Designing an antibody Fv against a Nocardiopsis PqqD family protein

The antibody covers a stretch of strands and loops on the target, a PqqD family protein from Nocardiopsis, and reaches across to the helices beside them. Hydrophobic side chains lie across the strands, with charged ones around the rim.

Target: MNMVAYIPSESVKFVLQQDGGMLLDLSNGHFYGLNPTSALLWNALIGGTDPEELTENLSAETGADPQIVKADVTRLVQDLCERGLLSPEGE

Starting antibody: VH: QVQLVQSGSELKKPGASVKVSCKASEYIFTNFILNWVKQAPGQGFEWMGWIYTEEGVATYAQGFTGRFVFSLDTSVSTAYLQISSLKAEDTATYYCANIQNFALQYWGQGTTVTVSS VL: DVVMTQTPPSLPVNPGEPASISCRSSQSLQSGFFPESVHWYLQKPGQSPQLLIYKVSDRFSGVPDRFSGSGSGTDFTLKISWVEAEDVGVYFCSQLSYSPITFGGGTKLEIK

Predicted complex (target, then binder):
């Protein structure tokens, strides 16, 4: 269970796109495309929604199985952290 | 509709400089990923890097980190590519293009720079 | 850097016949949470490139439905179900899944 909020790296900017978004890492020039679902999740995470609350909200809105949604949110957060785009607050 | 209009073609001698402009119309210039792309005569495309217009931060591809400078004048919604110490190998058509839907969706018409002694 | 190997380099076709162009990436472009950013462009003689297909298979606005894209991972294909005279030009694939942006070498489509 992760009860800690997440923050974006200071060099990372979100740019809204017609069908999702992009993350730009201004420190190294890397960029990452986000599909519409991933873009919504990014904005919720950096807006202070913890992963557990995010899972509950997304499950309720989509009607998807909460355990599948939880696994997807967990993988997304892990991937973003491994890429240096996101970190737990207080680290 | 987004339109990118570039400055006219240039004939230069080795060692000179050139500054290519790319003006955006009907465009919110402050949240835009503007790319520069080189196409040597009869060849394919080589990505040179991009500038993020909201922050004015440029990133250059390897091979374009020296003589090439991206800049902006947001008051006229215009981006610039400056190439200094021109070499014969800089002879190419240079395009500005923005990323949308993860693609280089809107392209300028291109600016041909010819470097000849 | 991701290398995009495009084949064939030259594609002479009779009007009304199908055409197929292949791009192979040097590494898988599948990313799970990030769409496969493989795109196809046409550069008609004397013109700047125009987007045909984006995100592997999505047809850009105004592009005839005889153009289709497919593929995943490392193998991507552009198909023209029947070629018309206006299709003449050089076709390029590109990938934006990984920085830096890279392009295929191009396929010159000509009418026989």
């Amino acid at each position: 269970m992760n009860m800690v909020a997440y923050i974006p790296s200071e060099s990372v900017k979100f740019v809204l796109q017609q069908d999702g978004g992009m993350l730009l890492d201004l420190s190294n020039g890397h960029f990452y495309g986000l599909n519409p679902t991933s873009a919504l999740l990014w904005n919720a995470l950096i807006g202070g929604t913890d992963p557990e609350e995010l899972t509950e909200n997304l499950s309720a809105e989509t009607g998807a199985d909460p355990q599948i949604v939880k696994a997807d949110v967990t993988r997304l957060v892990q991937d973003l952290c491994e890429r240096g785009l996101l970190s737990p607050e207080g680290e | 509709q987004v339109q990118l209009v570039q400055s006219g073609s240039e004939l230069k001698k080795p060692g000179a400089s050139v500054k290519v402009s790319c003006k955006a119309s009907e465009y919110i210039f402050t949240n835009f990923i503007l790319n520069w792309v080189k196409q040597a005569p009869g060849q394919g495309f080589e990505w040179m890097g991009w500038i993020y217009t909201e922050e004015g931060v440029a990133t250059y591809a390897q091979g374009f980190t020296g003589r090439f400078v991206f800049s902006l004048d947001t008051s006229v919604s215009t981006a610039y590519l400056q190439i200094s110490s021109l070499k014969a190998e800089d002879t190419a058509t240079y395009y500005c293009a923005n990323i949308q839907n993860f693609a280089l969706q809107y392209w300028g018409q291109g600016t041909t720079v010819t470097v000849s002694s | 850097d991701v290398v995009m190997t495009q084949t064939p380099p030259s594609l002479p076709v009779n009007p009304g016949e199908p055409a197929s162009i292949s791009c192979r990436s040097s590494q898988s472009l599948q990313s799970g949470f990030f769409p496969e950013s493989v795109h196809w462009y046409l550069q008609k003689p004397g013109q700047s490139p125009q987007l045909l297909i984006y995100k592997v298979s999505d047809r850009f606005s105004g592009v005839p439905d005889r153009f289709s894209g497919s593929g995943s991972g490392t193998d991507f294909t552009l198909k023209i179900s029947w070629v018309e005279a206006e299709d003449v030009g050089v076709y390029f694939c590109s990938q934006l899944s990984y920085s830096p942006i890279t392009f295929g070498g191009g396929t010159k489509l000509e009418i026989k």

H: and L: mark heavy- and light-chain residues, and unprefixed residues are the target's. Numbering is sequential along each chain. Every structure and outcome here is a computed prediction, and none is measured. Each step is compared with the baseline, the best design so far.

What happens with H:I33G + L:S99R? H:I33 rests on V15, M22 and L24, and L:S99 lies against H30. Predicted affinity is far lower, and the antibody cannot be placed with confidence. Glycine strips away hydrophobic surface while arginine adds bulk and charge, so either could be responsible.

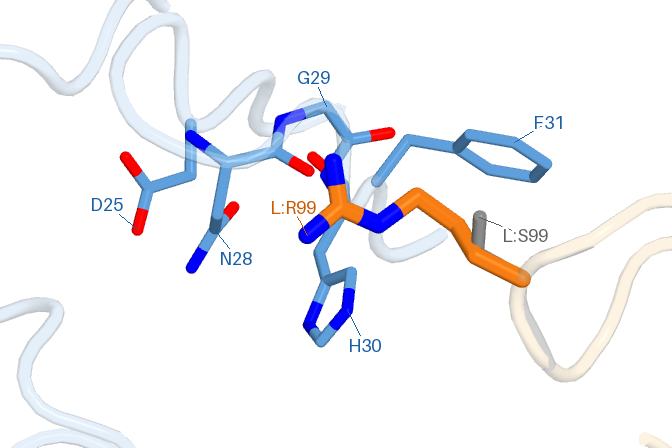
L:S99R is overlaid on the earlier pose near target N28, G29 and H30, with the old side chain gray, the new one orange and the target blue. Throughout, dashed lines are the polar contacts of just the one model drawn; the text counts only contacts that most of the models share.

How does H:E55S + L:K55H fare? H:E55 touches L26 and forms a salt bridge with K13, while L:K55 forms one with D19. The result is lower predicted affinity. The serine only grazes L26, the histidine finds no steady partner, and H:Y52 loses L26. Giving up both charge pairs is a plausible cause.

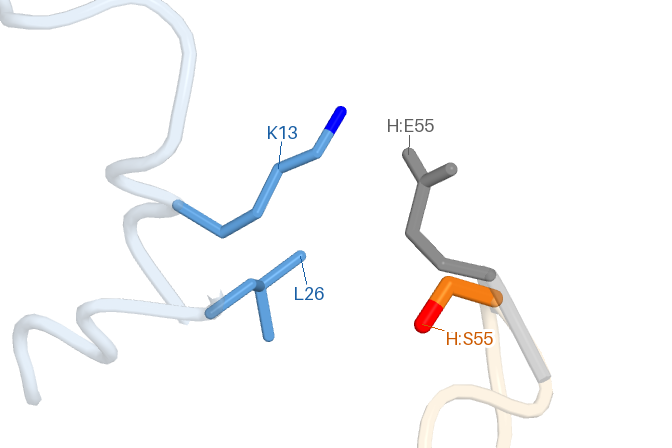
H:E55S is shown with target K13 and L26.

What about H:I33Y + L:I101M? The first isoleucine covers V15, M22 and L24, and the second meets F31. Predicted affinity comes out lower, with no reliable pose. The tyrosine ring may crowd the strand surface, though methionine could share the blame.

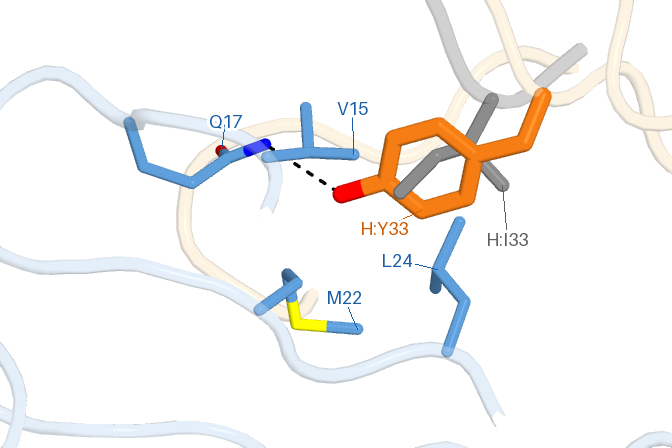
H:I33Y is shown with target V15, M22 and L24.

What does L:F33Y + L:F34L do in light CDR1? L:F33 lies on R75 and L76 and hydrogen-bonds to S38 through its backbone, while L:F34 touches Y32, G33, L34 and R83. Predicted affinity is about the same. Tyrosine keeps only L76 and leucine only G33, so the contacts do not explain this tolerance.

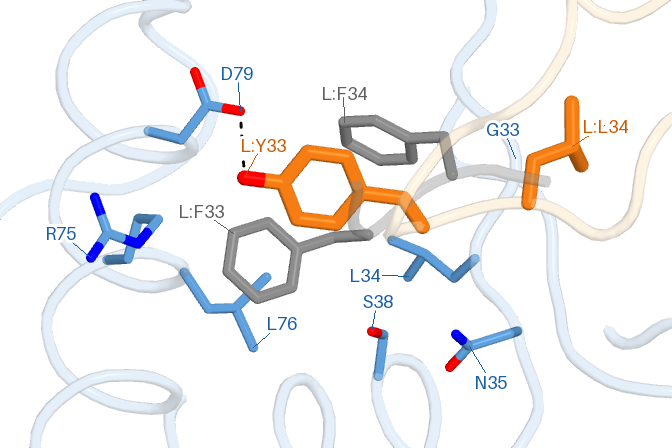
L:F33Y and L:F34L are shown with target G33, L34, R75 and L76.

Where does H:V57I + L:S99L lead? H:V57 sits against L26, and L:S99 against H30. It leads to much lower predicted affinity and an uncertain pose. Since valine to isoleucine is a modest change, suspicion falls on leucine replacing a small polar residue.

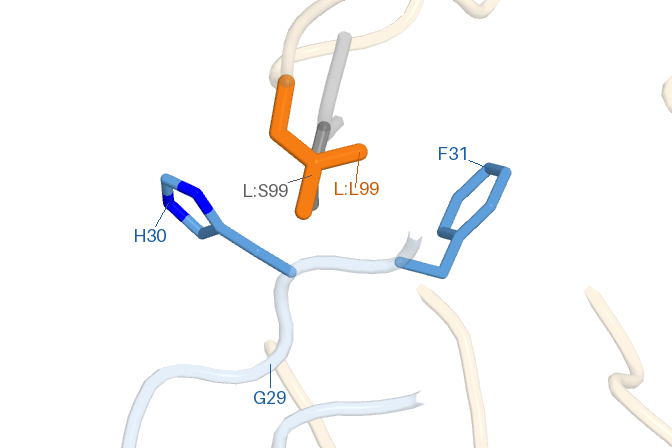
L:S99L is shown with target G29, H30 and F31.

And H:Y52M + L:S99Y? H:Y52 spans K13, V15, L24 and L26, and L:S99 is again the neighbor of H30. Predicted affinity falls a long way, and no dependable pose emerges. Losing the broad ring of H:Y52 may matter, but all three large losses include a bulkier residue at L:99, which suggests limited room there.

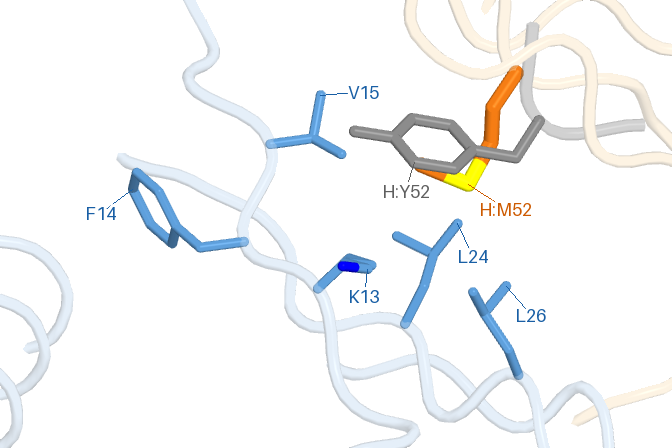
H:Y52M is shown with target K13, V15, L24 and L26.

What comes of H:Q100E + L:I101V? H:Q100 just brushes Q17 and Q18, and L:I101 contacts F31. Predicted affinity hardly moves. Glutamate stays as peripheral as glutamine and valine still reaches F31, which probably explains the tie. The starting design remains the baseline.

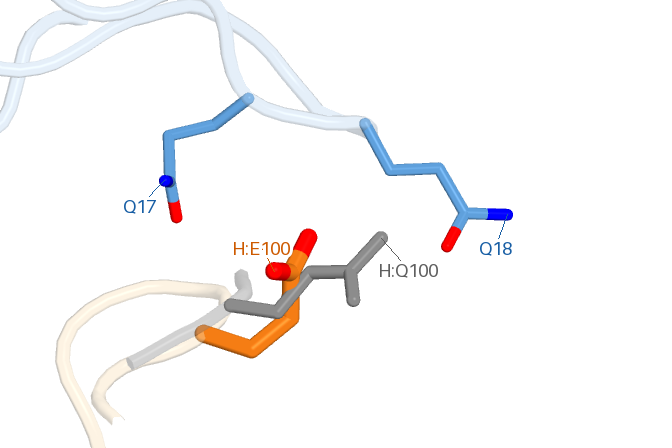
H:Q100E is shown with target Q17 and Q18.

How about L:S37M + L:Y98H + L:S99N? Neither L:S37 nor L:Y98 has a steady target contact, while L:S99 touches H30. Predicted affinity is higher, and all three substitutions enter the baseline. L:N99 keeps H30 and hydrogen-bonds to the backbone of N28 and G29. L:M37 reaches F31, as H:I99 now does, while L:H98 stays out of contact. A compact amide seems to suit the exposed loop backbone, and methionine the aromatic ring, though their contributions cannot be separated.

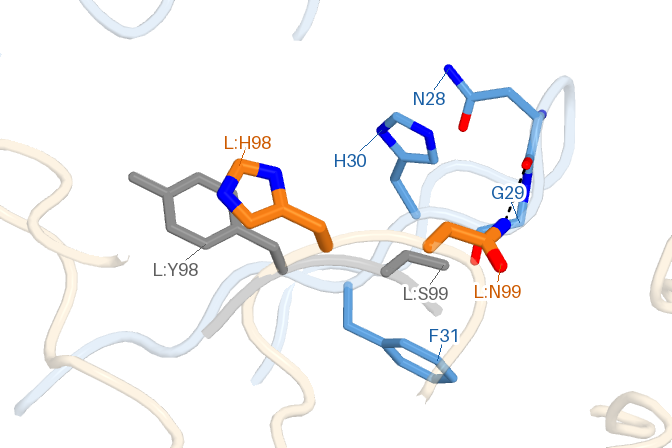
L:S99N and L:Y98H are shown with target N28, G29, H30 and F31.

What follows from L:G32E + L:S97N? Neither original residue holds a steady contact with the target. This pair gives higher predicted affinity and is carried forward. L:E32 forms a salt bridge with R75, although it also sits near the like charge of D72, and L:N97 only skims F31. L:F33 gains D79, while L:S31 loses a hydrogen bond to R83. The new charge pair is the likeliest source of the gain.

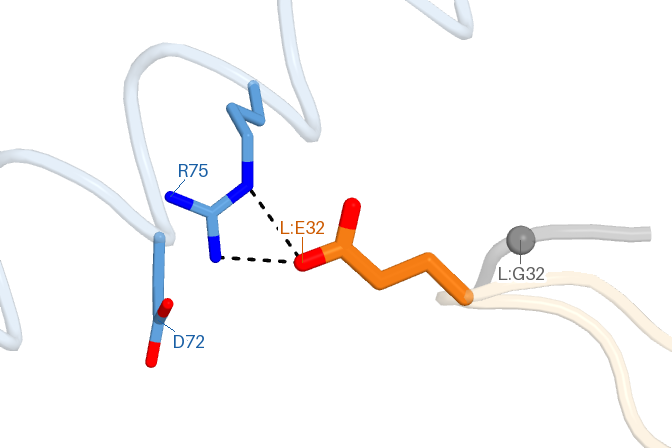
L:G32E is shown with target D72 and R75.

What does heavy CDR3 make of H:I99M + H:F102V? H:I99 rests on M22 and F31, and H:F102 on M22 and G33. There is little change in predicted affinity, so the baseline stands. Methionine keeps both partners, valine keeps M22, and L:M37 shifts from F31 to G33. This patch appears to accept hydrophobic side chains of different shapes.

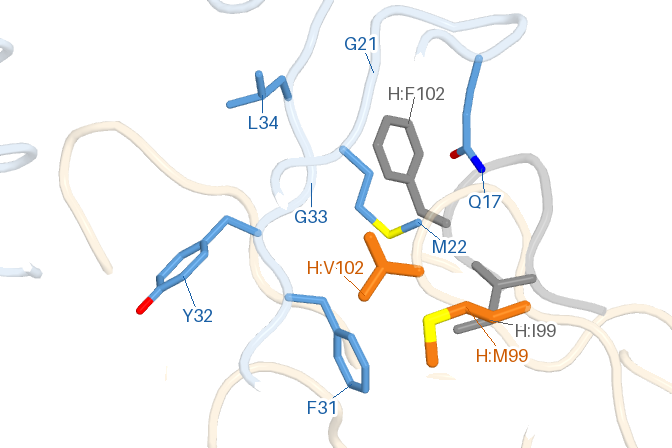
H:F102V and H:I99M are shown with target M22, F31 and G33.

What happens with H:F102I + L:F33H + L:F34L? H:F102 touches M22 and G33, L:F33 covers R75, L76 and D79, and L:F34 meets Y32, L34 and R83. Predicted affinity ends up lower. Isoleucine preserves its contacts, histidine gains hydrogen bonds to D72 but loses D79, and leucine loses L34. Because L:F34L and a smaller H:102 were tolerated earlier, histidine may be too polar for the helix surface, or losing three phenyl rings together may be too much.

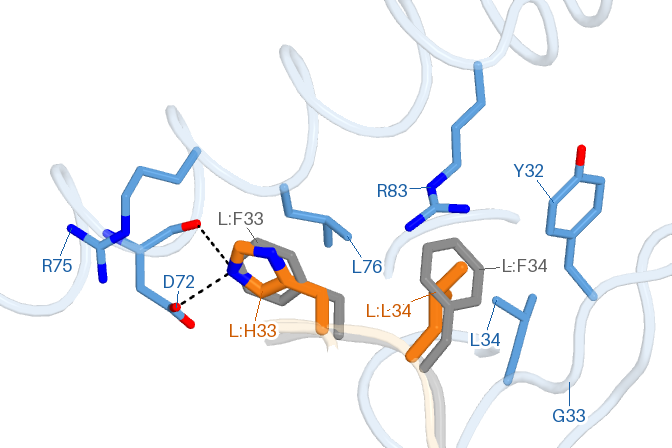
L:F33H and L:F34L are shown with target Y32, L34, D72, R75, L76 and R83.

How does H:F32V + H:I33L compare? H:F32 has no steady partner, and H:I33 in this baseline touches only L24. Predicted affinity stays roughly level. Valine remains out of contact, while leucine reaches M22, L24 and F31. Touching more residues brings no clear gain here.

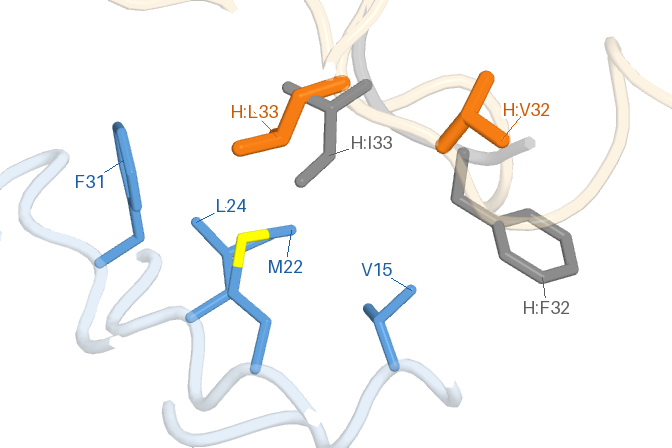
H:I33L and H:F32V are shown with target V15, M22, L24 and F31.

What of L:P35V + L:I101V? L:P35 now lies on G33, and L:I101 on F31. Higher predicted affinity makes this the new baseline. L:V35 forms a backbone-to-backbone hydrogen bond with G33 and nestles against G33, L34 and N35, while L:V101 keeps F31. Nearby, L:F33 regains its bond to S38, L:F34 adds L80, and L:M37 adds Y32. Unlike proline, valine has a backbone NH to donate, which may help seat the whole loop. L:I101V was part of an earlier tie, so L:P35V is the more likely driver.

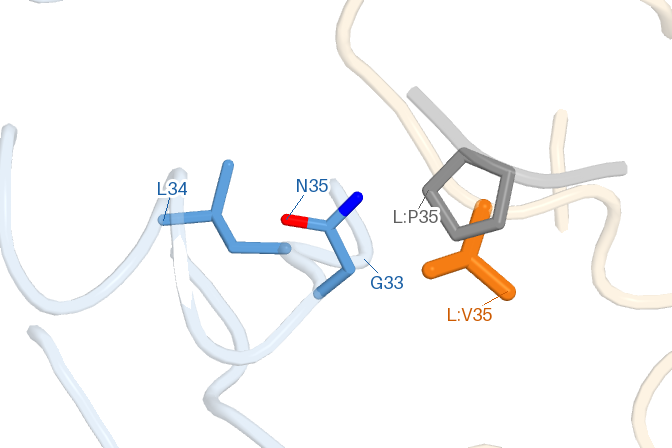
L:P35V is shown with target G33, L34 and N35.

What is the effect of H:I33D + H:Q100I? H:I33 currently contacts V15, L24 and F31, and H:Q100 grazes Q17. Predicted affinity is essentially unchanged, and the baseline holds. Aspartate makes no steady contact, isoleucine only brushes Q17, and several contacts elsewhere loosen. The contacts do not explain the tie, but H:I33 seems dispensable in this baseline, which points further toward L:S99R in the first step.

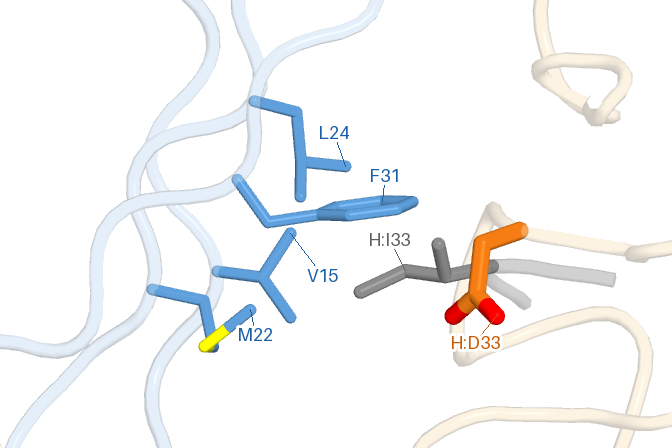
H:I33D is shown with target V15, M22, L24 and F31.

And how does H:E55L + H:Q105E turn out? H:E55 lies along K13 and forms a salt bridge with it, while H:Q105 has no steady contact. Predicted affinity remains about where it was. Leucine still leans on K13, and H:E105 finds no partner. The salt bridge therefore looks optional, so the earlier loss with H:E55S + L:K55H may reflect serine's short reach or the light-chain substitution.

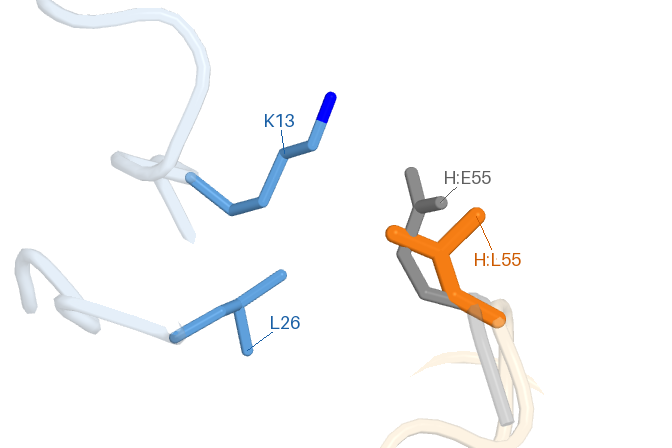
H:E55L is shown with target K13 and L26.

The best design carries L:G32E + L:P35V + L:S37M + L:S97N + L:Y98H + L:S99N + L:I101V, with the heavy chain unchanged. Its predicted affinity is far higher than at the start, and its interface is modelled with confidence.

Final antibody: VH: QVQLVQSGSELKKPGASVKVSCKASEYIFTNFILNWVKQAPGQGFEWMGWIYTEEGVATYAQGFTGRFVFSLDTSVSTAYLQISSLKAEDTATYYCANIQNFALQYWGQGTTVTVSS VL: DVVMTQTPPSLPVNPGEPASISCRSSQSLQSEFFVEMVHWYLQKPGQSPQLLIYKVSDRFSGVPDRFSGSGSGTDFTLKISWVEAEDVGVYFCSQLNHNPVTFGGGTKLEIK

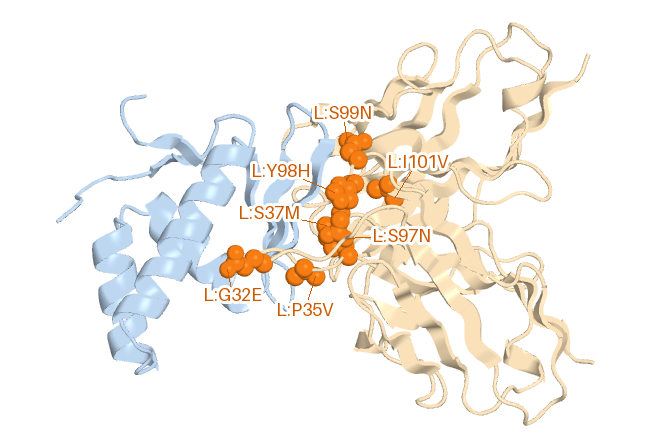
The final complex shows the target in pale blue, the antibody in pale orange and the substituted side chains as orange spheres.

What, then, does this target want? The predictions favor hydrophobic cover across V15, M22, L24, L26 and F31, supplied by H:W50, H:Y52, H:I99, H:F102, L:M37 and L:V101, with some latitude in shape in heavy CDR3. Toward the helices, they favor phenylalanines at L:33 and L:34 and an acid at L:32 facing R75. They also favor bonds to the target's backbone, from a compact amide at L:99 to N28 and G29 and from a non-proline residue such as valine at L:35 to G33.

H:33, H:55 and H:100 appear more forgiving. The predictions argue against arginine, leucine or tyrosine at L:99, against replacing the three phenylalanines at H:102, L:33 and L:34 together, and against dropping both starting salt bridges at once. Because substitutions always come in groups here, each single-position preference remains an inference.